Client: My target is the PqqA binding protein from Acetobacteraceae: MTEAPHVVAEGTVLSFARGHRLQHDRVRDVWIVQAPEKAFVVEGAAPHILRLLDGKRSVGEIIQQLAIEFSAPREVIAKDVLALLSELTEKNVLHT

My starting design is an antibody Fv: VH: QITLKESGPTLVKPTQTLTLTCTFSGFSLDTIGVWVSWIRQPPGKALEWLASINSFFADVYNPSLKSRLTVTKDTSKNQVVLTMTNMDPVDTATYYCARQDKRYLGYWGQGTLVTVSS VL: DIQMTQSPSSLSTSVGDRVTITCRASQDINNYLAWYQQKPGKAPKLLIYDATSLYSGVASRFSGSGSGTDFTFTISSLQPEDVATYFCQQGYDGVLTFGQGTKLEIK

The predicted pose of the binder on its target:
């Protein structure tokens, strides 16, 4: 039974929970999140977002960097980033 | 050389669904920072942006038309497809596809006139 | 939604004259504004981006200024080939919105 998830906001700093990490499977050319007992594939924007989690950058700093890198309005990037990071925090893949 | 070209029907009846294809060359949607956008222009009137799509982040739609619009992509064919439901005579316009970099539209197709008439 | 209001809607002036067209945003859009030129039967051409930056291959007589809500497009010395309709466009919030256009003619 997990506690109610914290609201992920632009000021939030996140890192992978114990035993979780982002990994590139070079043979299959896919990105995965390795968890203690399983791995799951991440696609689209997710690998690009998750590679920036260092436990020091805020979500807002991640959004700003991606907006520059993908030549996109900050608002478009923010929506996708917050949705992904909130989902993964609810699933205890990420924590504050 | 970057080029884009719109293709599809030029005459559509009211209530029908419009499907237009943008075929482009000289770039790939797999490139970080590249978007393809759809814009329309009724004869003699202002340009209206419809939607933008890339390979990584969510599609972006004009909020006033979002319920009628879908964009899809086939990056292996360098194509983007616009679908617009429930066409009406007021939707008569020239439809353009364009490459969007950041916030601006530097490369445009020649456009295709779509007439909506009974 | 951010609305863009251009003025004037049409303008008739002489070769060699300075031309000024303005665009007003309904809210602060920073410098995220572009100017386009469109000739009859043709797609628009990007002239100015980020309010003041000249797009590649565009003549230096074209310039832009402003930030926030008020923006100005200038042709320093009108040439015959500049007869066209000019549009501003905001790109602040991921929604692209165009002004209604200014039709420029030569007397």
């Amino acid at each position: 039974m997990t506690e109610a998830p914290h609201v992920v906001a632009e000021g939030t700093v996140l890192s992978f929970a114990r035993g979780h990490r982002l990994q590139h499977d070079r043979v299959r050319d896919v990105w995965i999140v390795q968890a203690p007992e399983k791995a799951f594939v991440v696609e689209g924007a997710a690998p690009h977002i998750l590679r920036l989690l260092d436990g020091k950058r805020s979500v807002g700093e991640i959004i700003q960097q991606l907006a520059i890198e993908f030549s996109a309005p900050r608002e478009v990037i923010a929506k996708d980033v917050l949705a992904l990071l909130s989902e993964l925090t609810e699933k205890n893949v990420l924590h504050t | 050389q970057i080029t884009l070209k719109e293709s599809g029907p030029t005459l559509v009846k009211p209530t029908q669904t419009l499907t237009l294809t943008c075929t482009f060359s000289g770039f790939s949607l797999d490139t970080i920072g590249v978007w393809v956008s759809w814009i329309r222009q009724p004869p003699g009137k202002a340009l209206e942006w419809l939607a933008s799509i890339n390979s990584f982040f969510a599609d972006v739609y004009n909020p006033s038309l979002k319920s009628r619009l879908t964009v899809t992509k086939d990056t292996s064919k360098n194509q983007v497809v616009l679908t617009m439901t429930n066409m009406d005579p007021v939707d008569t316009a020239t439809y353009y596809c364009a490459r969007q970099d950041k916030r601006y539209l530097g490369y445009w197709g020649q456009g295709t006139l779509v007439t909506v008439s009974s | 939604d951010i609305q863009m209001t251009q003025s004037p809607s049409s303008l008739s002036t002489s070769v060699g004259d300075r031309v000024t067209i303005t665009c007003r945003a309904s809210q602060d859009i920073n410098n995220y504004l572009a100017w386009y030129q469109q000739k009859p039967g043709k797609a628009p051409k990007l002239l100015i981006y980020d309010a003041t930056s000249l797009y590649s291959g565009v003549a230096s007589r074209f310039s832009g200024s402003g930030s926030g809500t008020d923006f100005t497009f200038t042709i320093s010395s009108l040439q015959p080939e500049d007869v066209a309709t000019y549009f501003c466009q905001q790109g602040y919030d991921g929604v692209l919105t165009f002004g209604q256009g200014t039709k420029l003619e030569i007397k």

Where does it sit?

Consultant: On a patch of target helices and loops around Ala45, Phe70 and Asp80. Numbering runs sequentially along each chain, not by an antibody scheme. In CDR-H1, heavy-chain Ile32 lies against target Glu69 and Phe70, with heavy-chain Trp35 nearby. CDR-H2 brings heavy-chain Phe56 and Phe57 against target Phe70, while CDR-H3 meets target Ser71 and Pro73. All structures and binding outcomes here come from computation, not measurement.

Client: How do you rate heavy-chain W35V for binding?

Consultant: Very harmful, by prediction. Heavy-chain Trp35 rests on target Ala72 and Val76, and with valine no reliable pose emerges. A small branched side chain probably cannot span the surface the indole covers. The starting design stays the baseline.

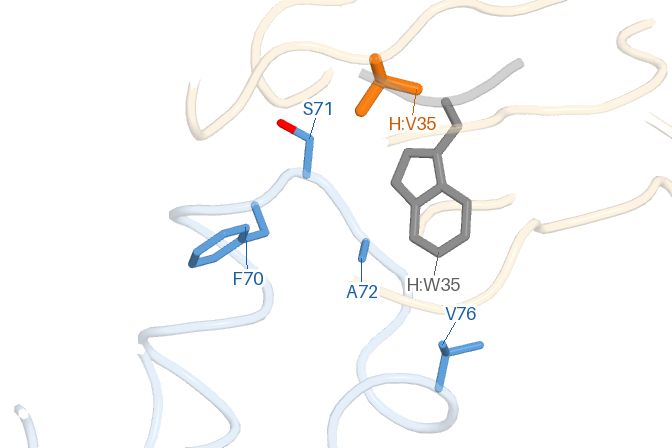
Heavy-chain W35V, old side chain gray and new orange, with target Phe70, Ser71, Ala72 and Val76 in blue. Here and below, any dashes link polar atoms that lie close in one sampled model; some don't hold up in repeat predictions, and the text doesn't count them.

Client: Is heavy-chain W35T with F57N worth synthesizing for tighter binding?

Consultant: No, it is predicted to bind far worse. Besides the tryptophan, it removes heavy-chain Phe57, which contacts target Ala45, Phe70, Ile77 and Asp80. The mutant cannot be placed confidently. Small polar residues seem ill suited to this largely nonpolar surface, though their effects cannot be separated.

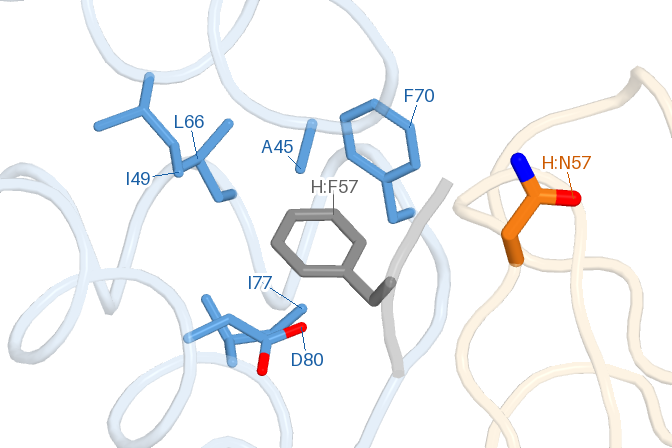
Heavy-chain F57N, laid onto the earlier pose, with target Ala45, Phe70, Ile77 and Asp80.

Client: Is binding gained or reduced with heavy-chain A58Y?

Consultant: Sharply reduced, in the prediction. The backbone of heavy-chain Ala58 hydrogen-bonds to target Asp80. Tyrosine leaves the pose uncertain, perhaps because its ring crowds that close approach.

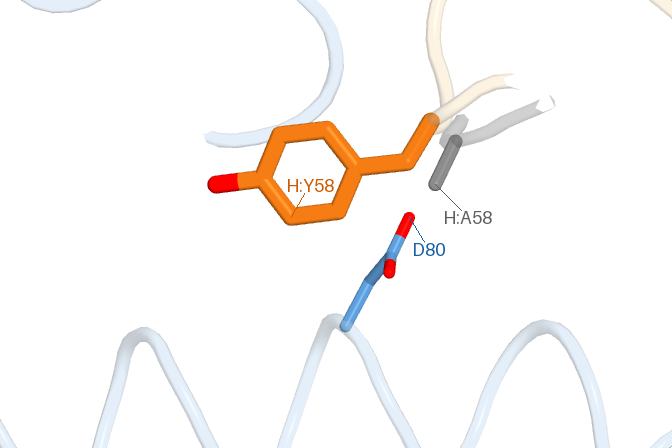
Heavy-chain A58Y beside target Asp80.

Client: How would you rate heavy-chain G33A with light-chain G94I?

Consultant: Expect it to be very harmful. Heavy-chain Gly33 only grazes target Glu69, Phe70 and Ser71, and light-chain Gly94 brushes target Pro73 and Val76. No dependable pose results. Added bulk or lost backbone freedom at either glycine could be responsible.

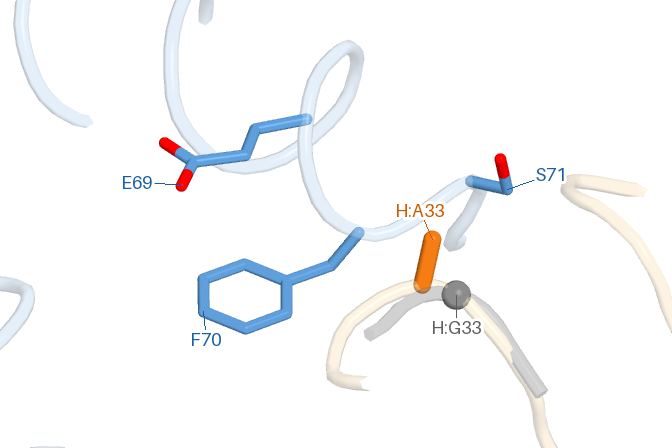
Heavy-chain G33A near target Glu69, Phe70 and Ser71.

Client: Is heavy-chain G33F alone worth making?

Consultant: No, its computed binding is far worse. Glycine's glancing contact with target Glu69 through Ser71 gives way to an unresolved pose. A rigid ring may be hard to accommodate there.

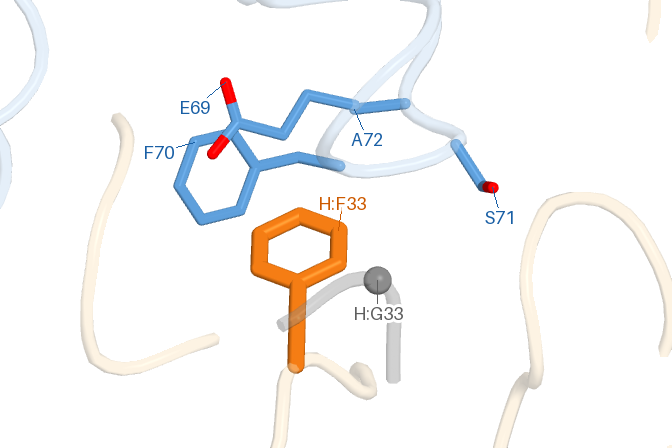
Heavy-chain G33F with target Glu69, Phe70, Ser71 and Ala72.

Client: Does heavy-chain F57M gain or lose binding?

Consultant: It is predicted to lose a great deal. The original ring nestles among target Ala45, Phe70 and Ile77, whereas methionine yields no convincing placement. Since methionine is also hydrophobic, the ring's flat, rigid shape probably matters.

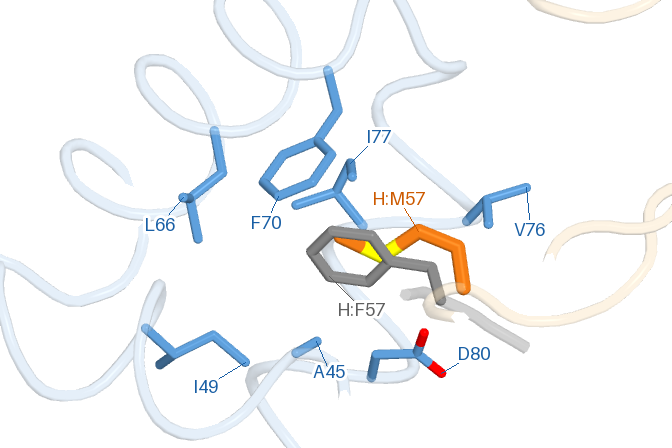
Heavy-chain F57M among target Ala45, Ile49, Leu66, Phe70 and Ile77.

Client: What is your rating of heavy-chain A58S?

Consultant: Beneficial, by prediction, and it becomes the baseline. Serine keeps the backbone hydrogen bond to target Asp80 and adds another through its hydroxyl. Heavy-chain Phe56 also picks up target Ala45. A small donor apparently suits the carboxylate where bulky tyrosine does not.

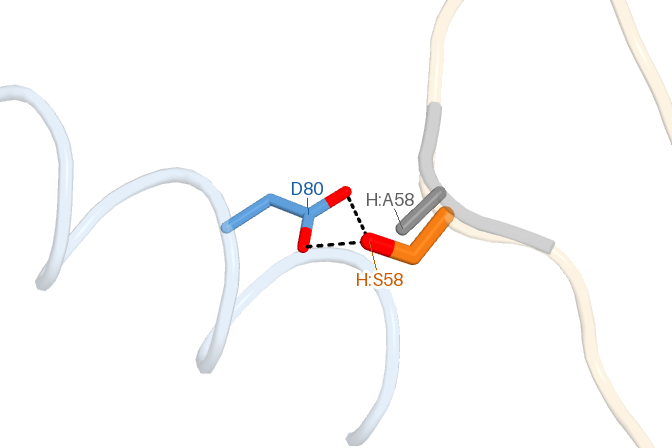
Heavy-chain A58S beside target Asp80.

Client: Is heavy-chain S55G worth synthesizing?

Consultant: Probably not; modelled binding looks unchanged, so the baseline keeps serine. It only skims target Gly44, and glycine makes no lasting contact, so little seems at stake.

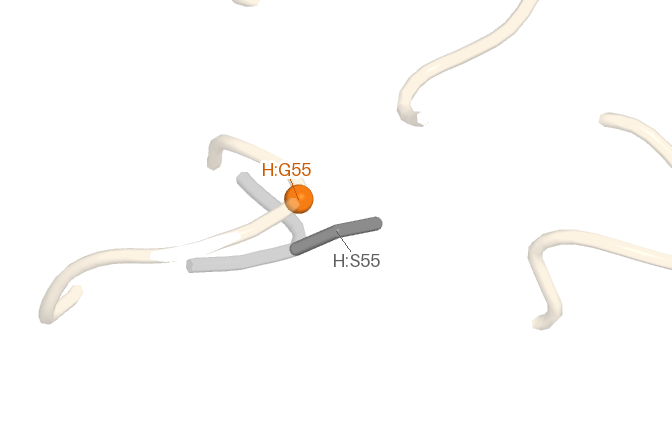
Heavy-chain S55G, with no target residue close enough to draw.

Client: Is binding gained or reduced with heavy-chain F56I plus S58V?

Consultant: Greatly reduced, as computed. In the baseline, heavy-chain Phe56 touches target Gly44, Ala45, His48 and Phe70, with a backbone-to-backbone hydrogen bond to Ala45. Isoleucine removes that ring, and valine removes the hydroxyl bonded to target Asp80. The pose becomes unreliable, and either loss could explain it.

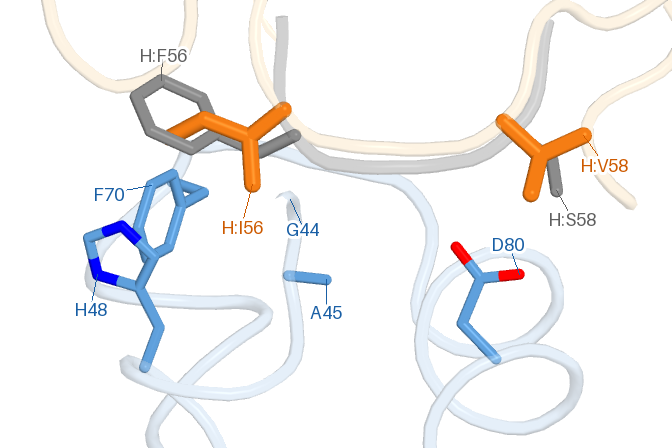
Heavy-chain F56I and S58V with target Gly44, Ala45, His48, Phe70 and Asp80.

Client: How do you rate heavy-chain W35L?

Consultant: Very harmful, the prediction says. Tryptophan leans on target Ala72, while leucine holds no stable contact. Together with valine, this suggests the position needs the indole's reach as well as hydrophobicity.

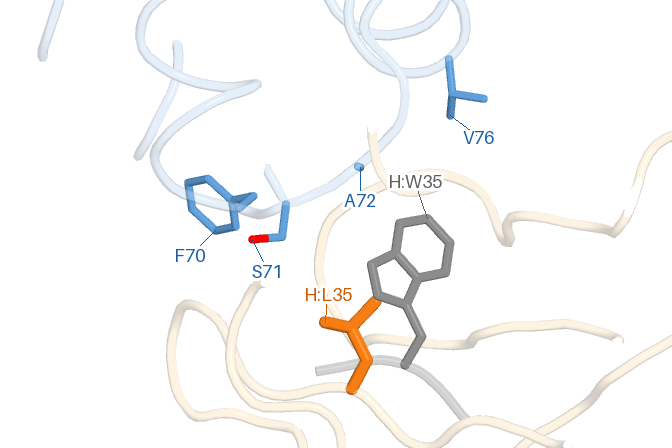
Heavy-chain W35L near target Phe70, Ser71, Ala72 and Val76.

Client: Would heavy-chain F57P be worth making?

Consultant: No, expect far weaker binding. Phenylalanine contacts target Ala45, Leu66, Phe70, Ile77 and Asp80, and the mutant has no trustworthy pose. Proline probably leaves that space unfilled and may also distort the loop.

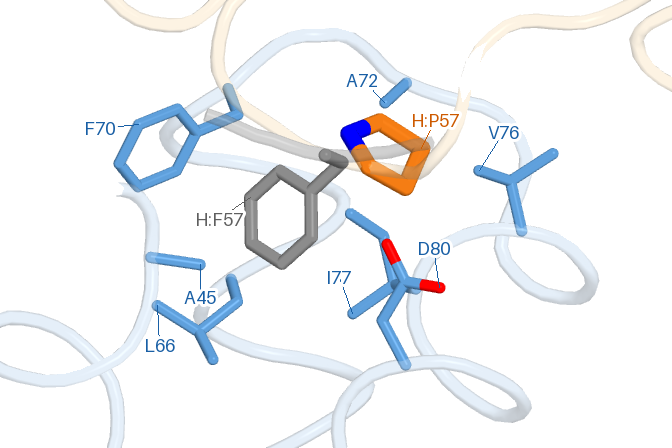
Heavy-chain F57P, laid onto the earlier pose, with target Ala45, Leu66, Phe70, Ile77 and Asp80.

Client: Do heavy-chain D30N and I32P together raise or lower binding?

Consultant: Neither; predicted binding is about the same, and the baseline stands. Heavy-chain position 30 has no persistent contact either way. Proline keeps isoleucine's contact with target Phe70 but drops Glu69, suggesting some tolerance at heavy-chain position 32.

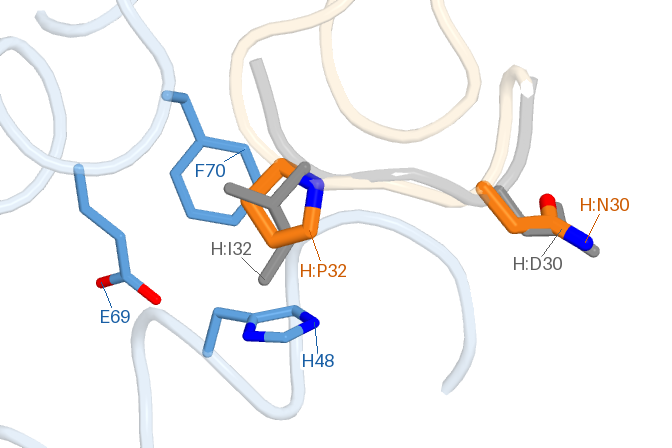
Heavy-chain I32P and D30N with target His48, Glu69 and Phe70.

Client: How would you rate heavy-chain I32K with K102N?

Consultant: Beneficial in the prediction, so both join A58S in the baseline. Heavy-chain Lys32 retains isoleucine's packing against target Glu69 and Phe70 and adds a salt bridge to Glu69. Heavy-chain Asn102 touches target Ser71 and Ala72, where lysine meets only Ser71. Elsewhere, heavy-chain Gly33 gains a backbone hydrogen bond with target Phe70 and heavy-chain Arg103 reaches target Pro73, while heavy-chain Phe56 loses target Ala45. The charge pair is a plausible cause, but neither substitution is isolated.

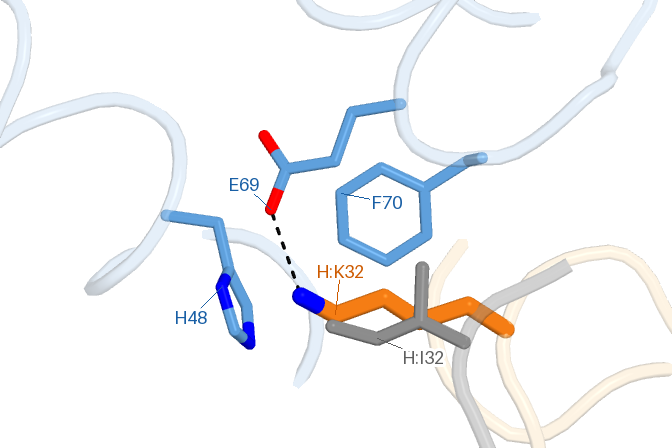
Heavy-chain I32K with target His48, Glu69 and Phe70.

Client: Is light-chain Y92H worth synthesizing?

Consultant: Probably not; computed binding hardly moves, and it is not kept. Tyrosine just brushes target Pro73 and Glu75, and histidine only Glu75, so the position looks peripheral.

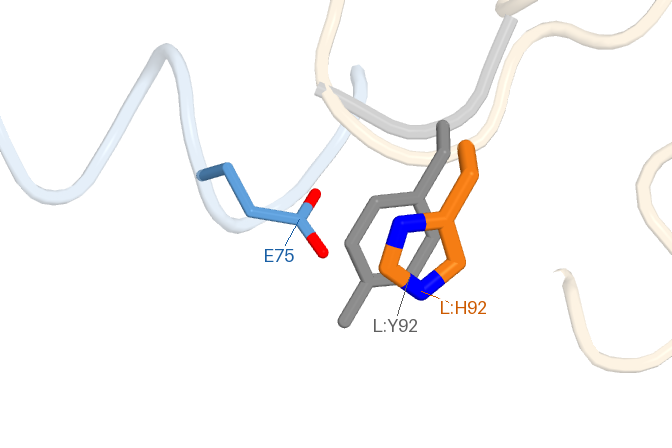
Light-chain Y92H near target Glu75.

Client: Is binding gained or reduced with heavy-chain G33Q plus light-chain D93K?

Consultant: Neither, by prediction, so the baseline holds. Glutamine trades glycine's backbone bond with target Phe70 for a hydrogen bond to the target Glu69 backbone, and lies against Phe70 and Ser71. Light-chain position 93 touches target Glu75 either way. Heavy-chain Phe56 gains target Gly44, and heavy-chain Arg103 forms a salt bridge with target Glu75. The contacts don't explain the lack of gain, but glycine is evidently replaceable in this setting.

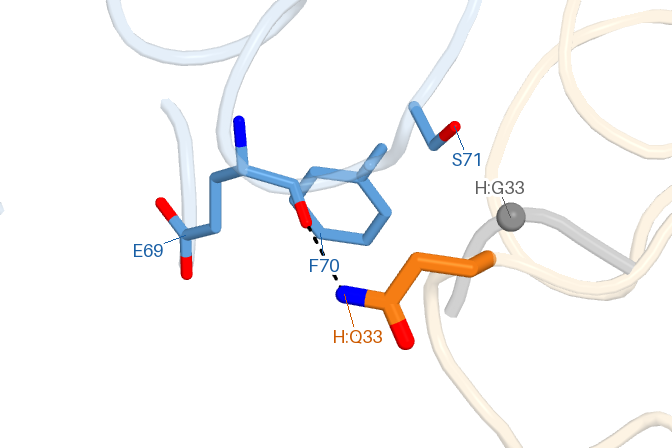
Heavy-chain G33Q with target Glu69, Phe70 and Ser71.

Client: How do you rate heavy-chain Q100R?

Consultant: Beneficial, as modelled, and it enters the baseline. Glutamine has no consistent contact, whereas the longer arginine hydrogen-bonds to the backbone of target Ser71. The pose shifts: heavy-chain Trp35 bonds to the target Phe70 backbone, and heavy-chain Phe56 and Phe57 gain target Gly44 and Ile49, respectively. Heavy-chain Gly33, Asn102 and Arg103 give up their respective links to target Phe70, Ser71 and Pro73. The benefit may come from this reseating as well as the new bond.

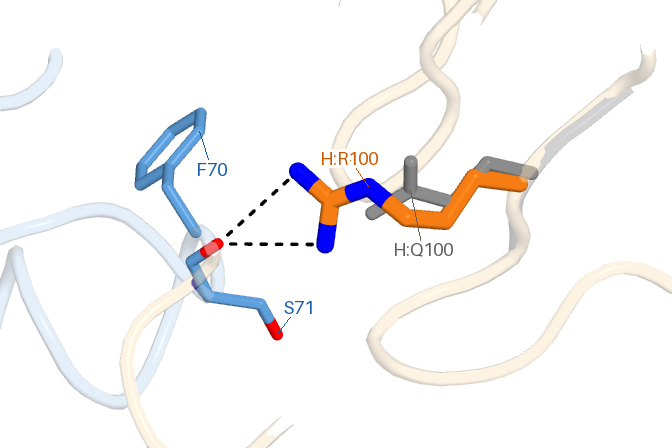
Heavy-chain Q100R, the old binder laid onto the new pose, with target Phe70 and Ser71.

Client: Is heavy-chain F56T worth making for tighter binding?

Consultant: No, it is expected to bind far worse. Phenylalanine covers target Gly44, His48 and Phe70. Threonine still touches the latter two, and adds packing and a backbone bond with target Ala45. However, heavy-chain Phe57 loses target Ile49, and heavy-chain Arg103 loses hydrogen bonds to target Ser71 and the Ile68 backbone. The ring may help seat the wider interface.

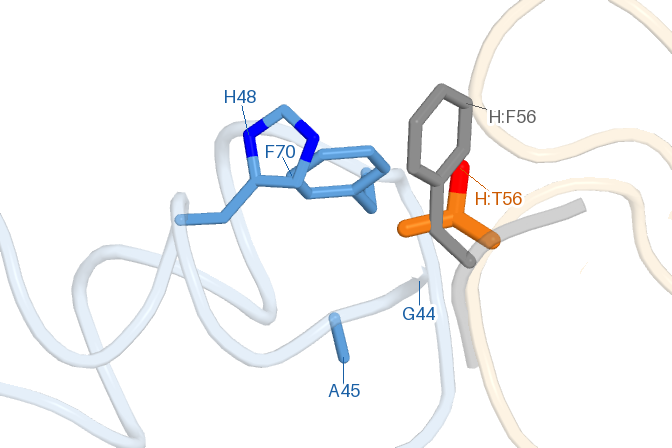
Heavy-chain F56T with target Gly44, Ala45, His48 and Phe70.

Client: Do light-chain D93I and G94Y together gain or lose binding?

Consultant: They lose heavily in the prediction. Both original residues only skim target Ser71, Ala72 and Pro73. Isoleucine grazes target Glu75, while tyrosine lies against target Pro73, Glu75 and Val76 and bonds through its backbone to Glu75. Heavy-chain Gly33 and Asn102 regain their links to target Phe70 and Ser71. But heavy-chain Trp35 loses its hydrogen bond, heavy-chain Phe57 and Val60 lose target Ile49 and Pro73, respectively, and heavy-chain Lys32 nears the similarly charged target Arg51. The new light-chain contacts may pull the heavy chain out of position.

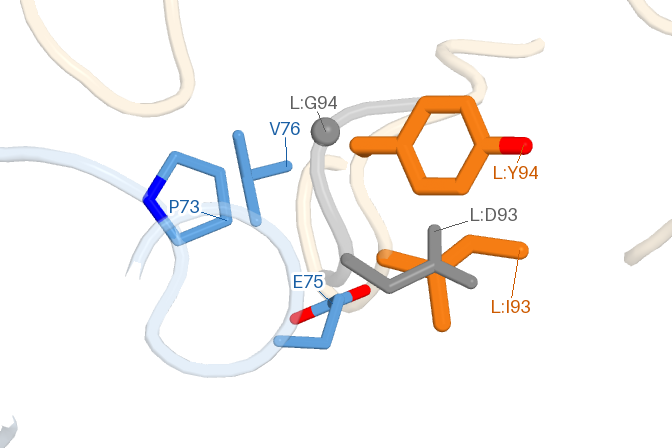
Light-chain G94Y and D93I, the old binder laid onto the new pose, with target Pro73, Glu75 and Val76.

Client: Which design is best overall?

Consultant: The one carrying heavy-chain I32K, A58S, Q100R and K102N. Its predicted binding is far better than the start's, and its interface is confidently modelled. Its sequence is: VH: QITLKESGPTLVKPTQTLTLTCTFSGFSLDTKGVWVSWIRQPPGKALEWLASINSFFSDVYNPSLKSRLTVTKDTSKNQVVLTMTNMDPVDTATYYCARRDNRYLGYWGQGTLVTVSS VL: DIQMTQSPSSLSTSVGDRVTITCRASQDINNYLAWYQQKPGKAPKLLIYDATSLYSGVASRFSGSGSGTDFTFTISSLQPEDVATYFCQQGYDGVLTFGQGTKLEIK

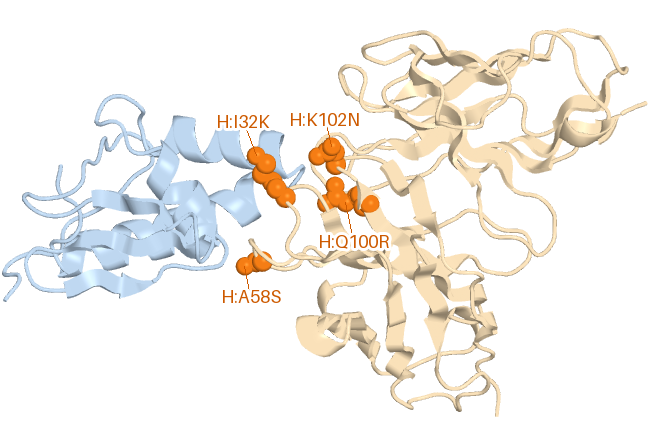
The whole final complex, target pale blue and binder pale orange, with side chains that differ from the start as orange spheres.

Client: What does this target want from a binder?

Consultant: The predictions favor a heavy-chain aromatic core: Phe57 among target Ala45, Ile49, Leu66, Phe70 and Ile77; heavy-chain Phe56 against target His48 and Phe70; and heavy-chain Trp35 on target Ala72, bonded to the Phe70 backbone.

Around it they favor well-placed polar heavy-chain residues: a small hydroxyl at 58 for target Asp80, arginine at 100 for the target Ser71 backbone, and lysine at 32 facing target Glu69, supported only together with asparagine at 102. Heavy-chain Val60 and Arg103 also make contacts, but no mutant tests them.

They disfavor smaller replacements for the three aromatics, even hydrophobic ones, tyrosine at heavy-chain 58 and phenylalanine at heavy-chain 33. Bulk at light-chain 94 is suspect too, though it appears only in paired substitutions. Extra contacts at the edge seem not to pay when the core loses its own.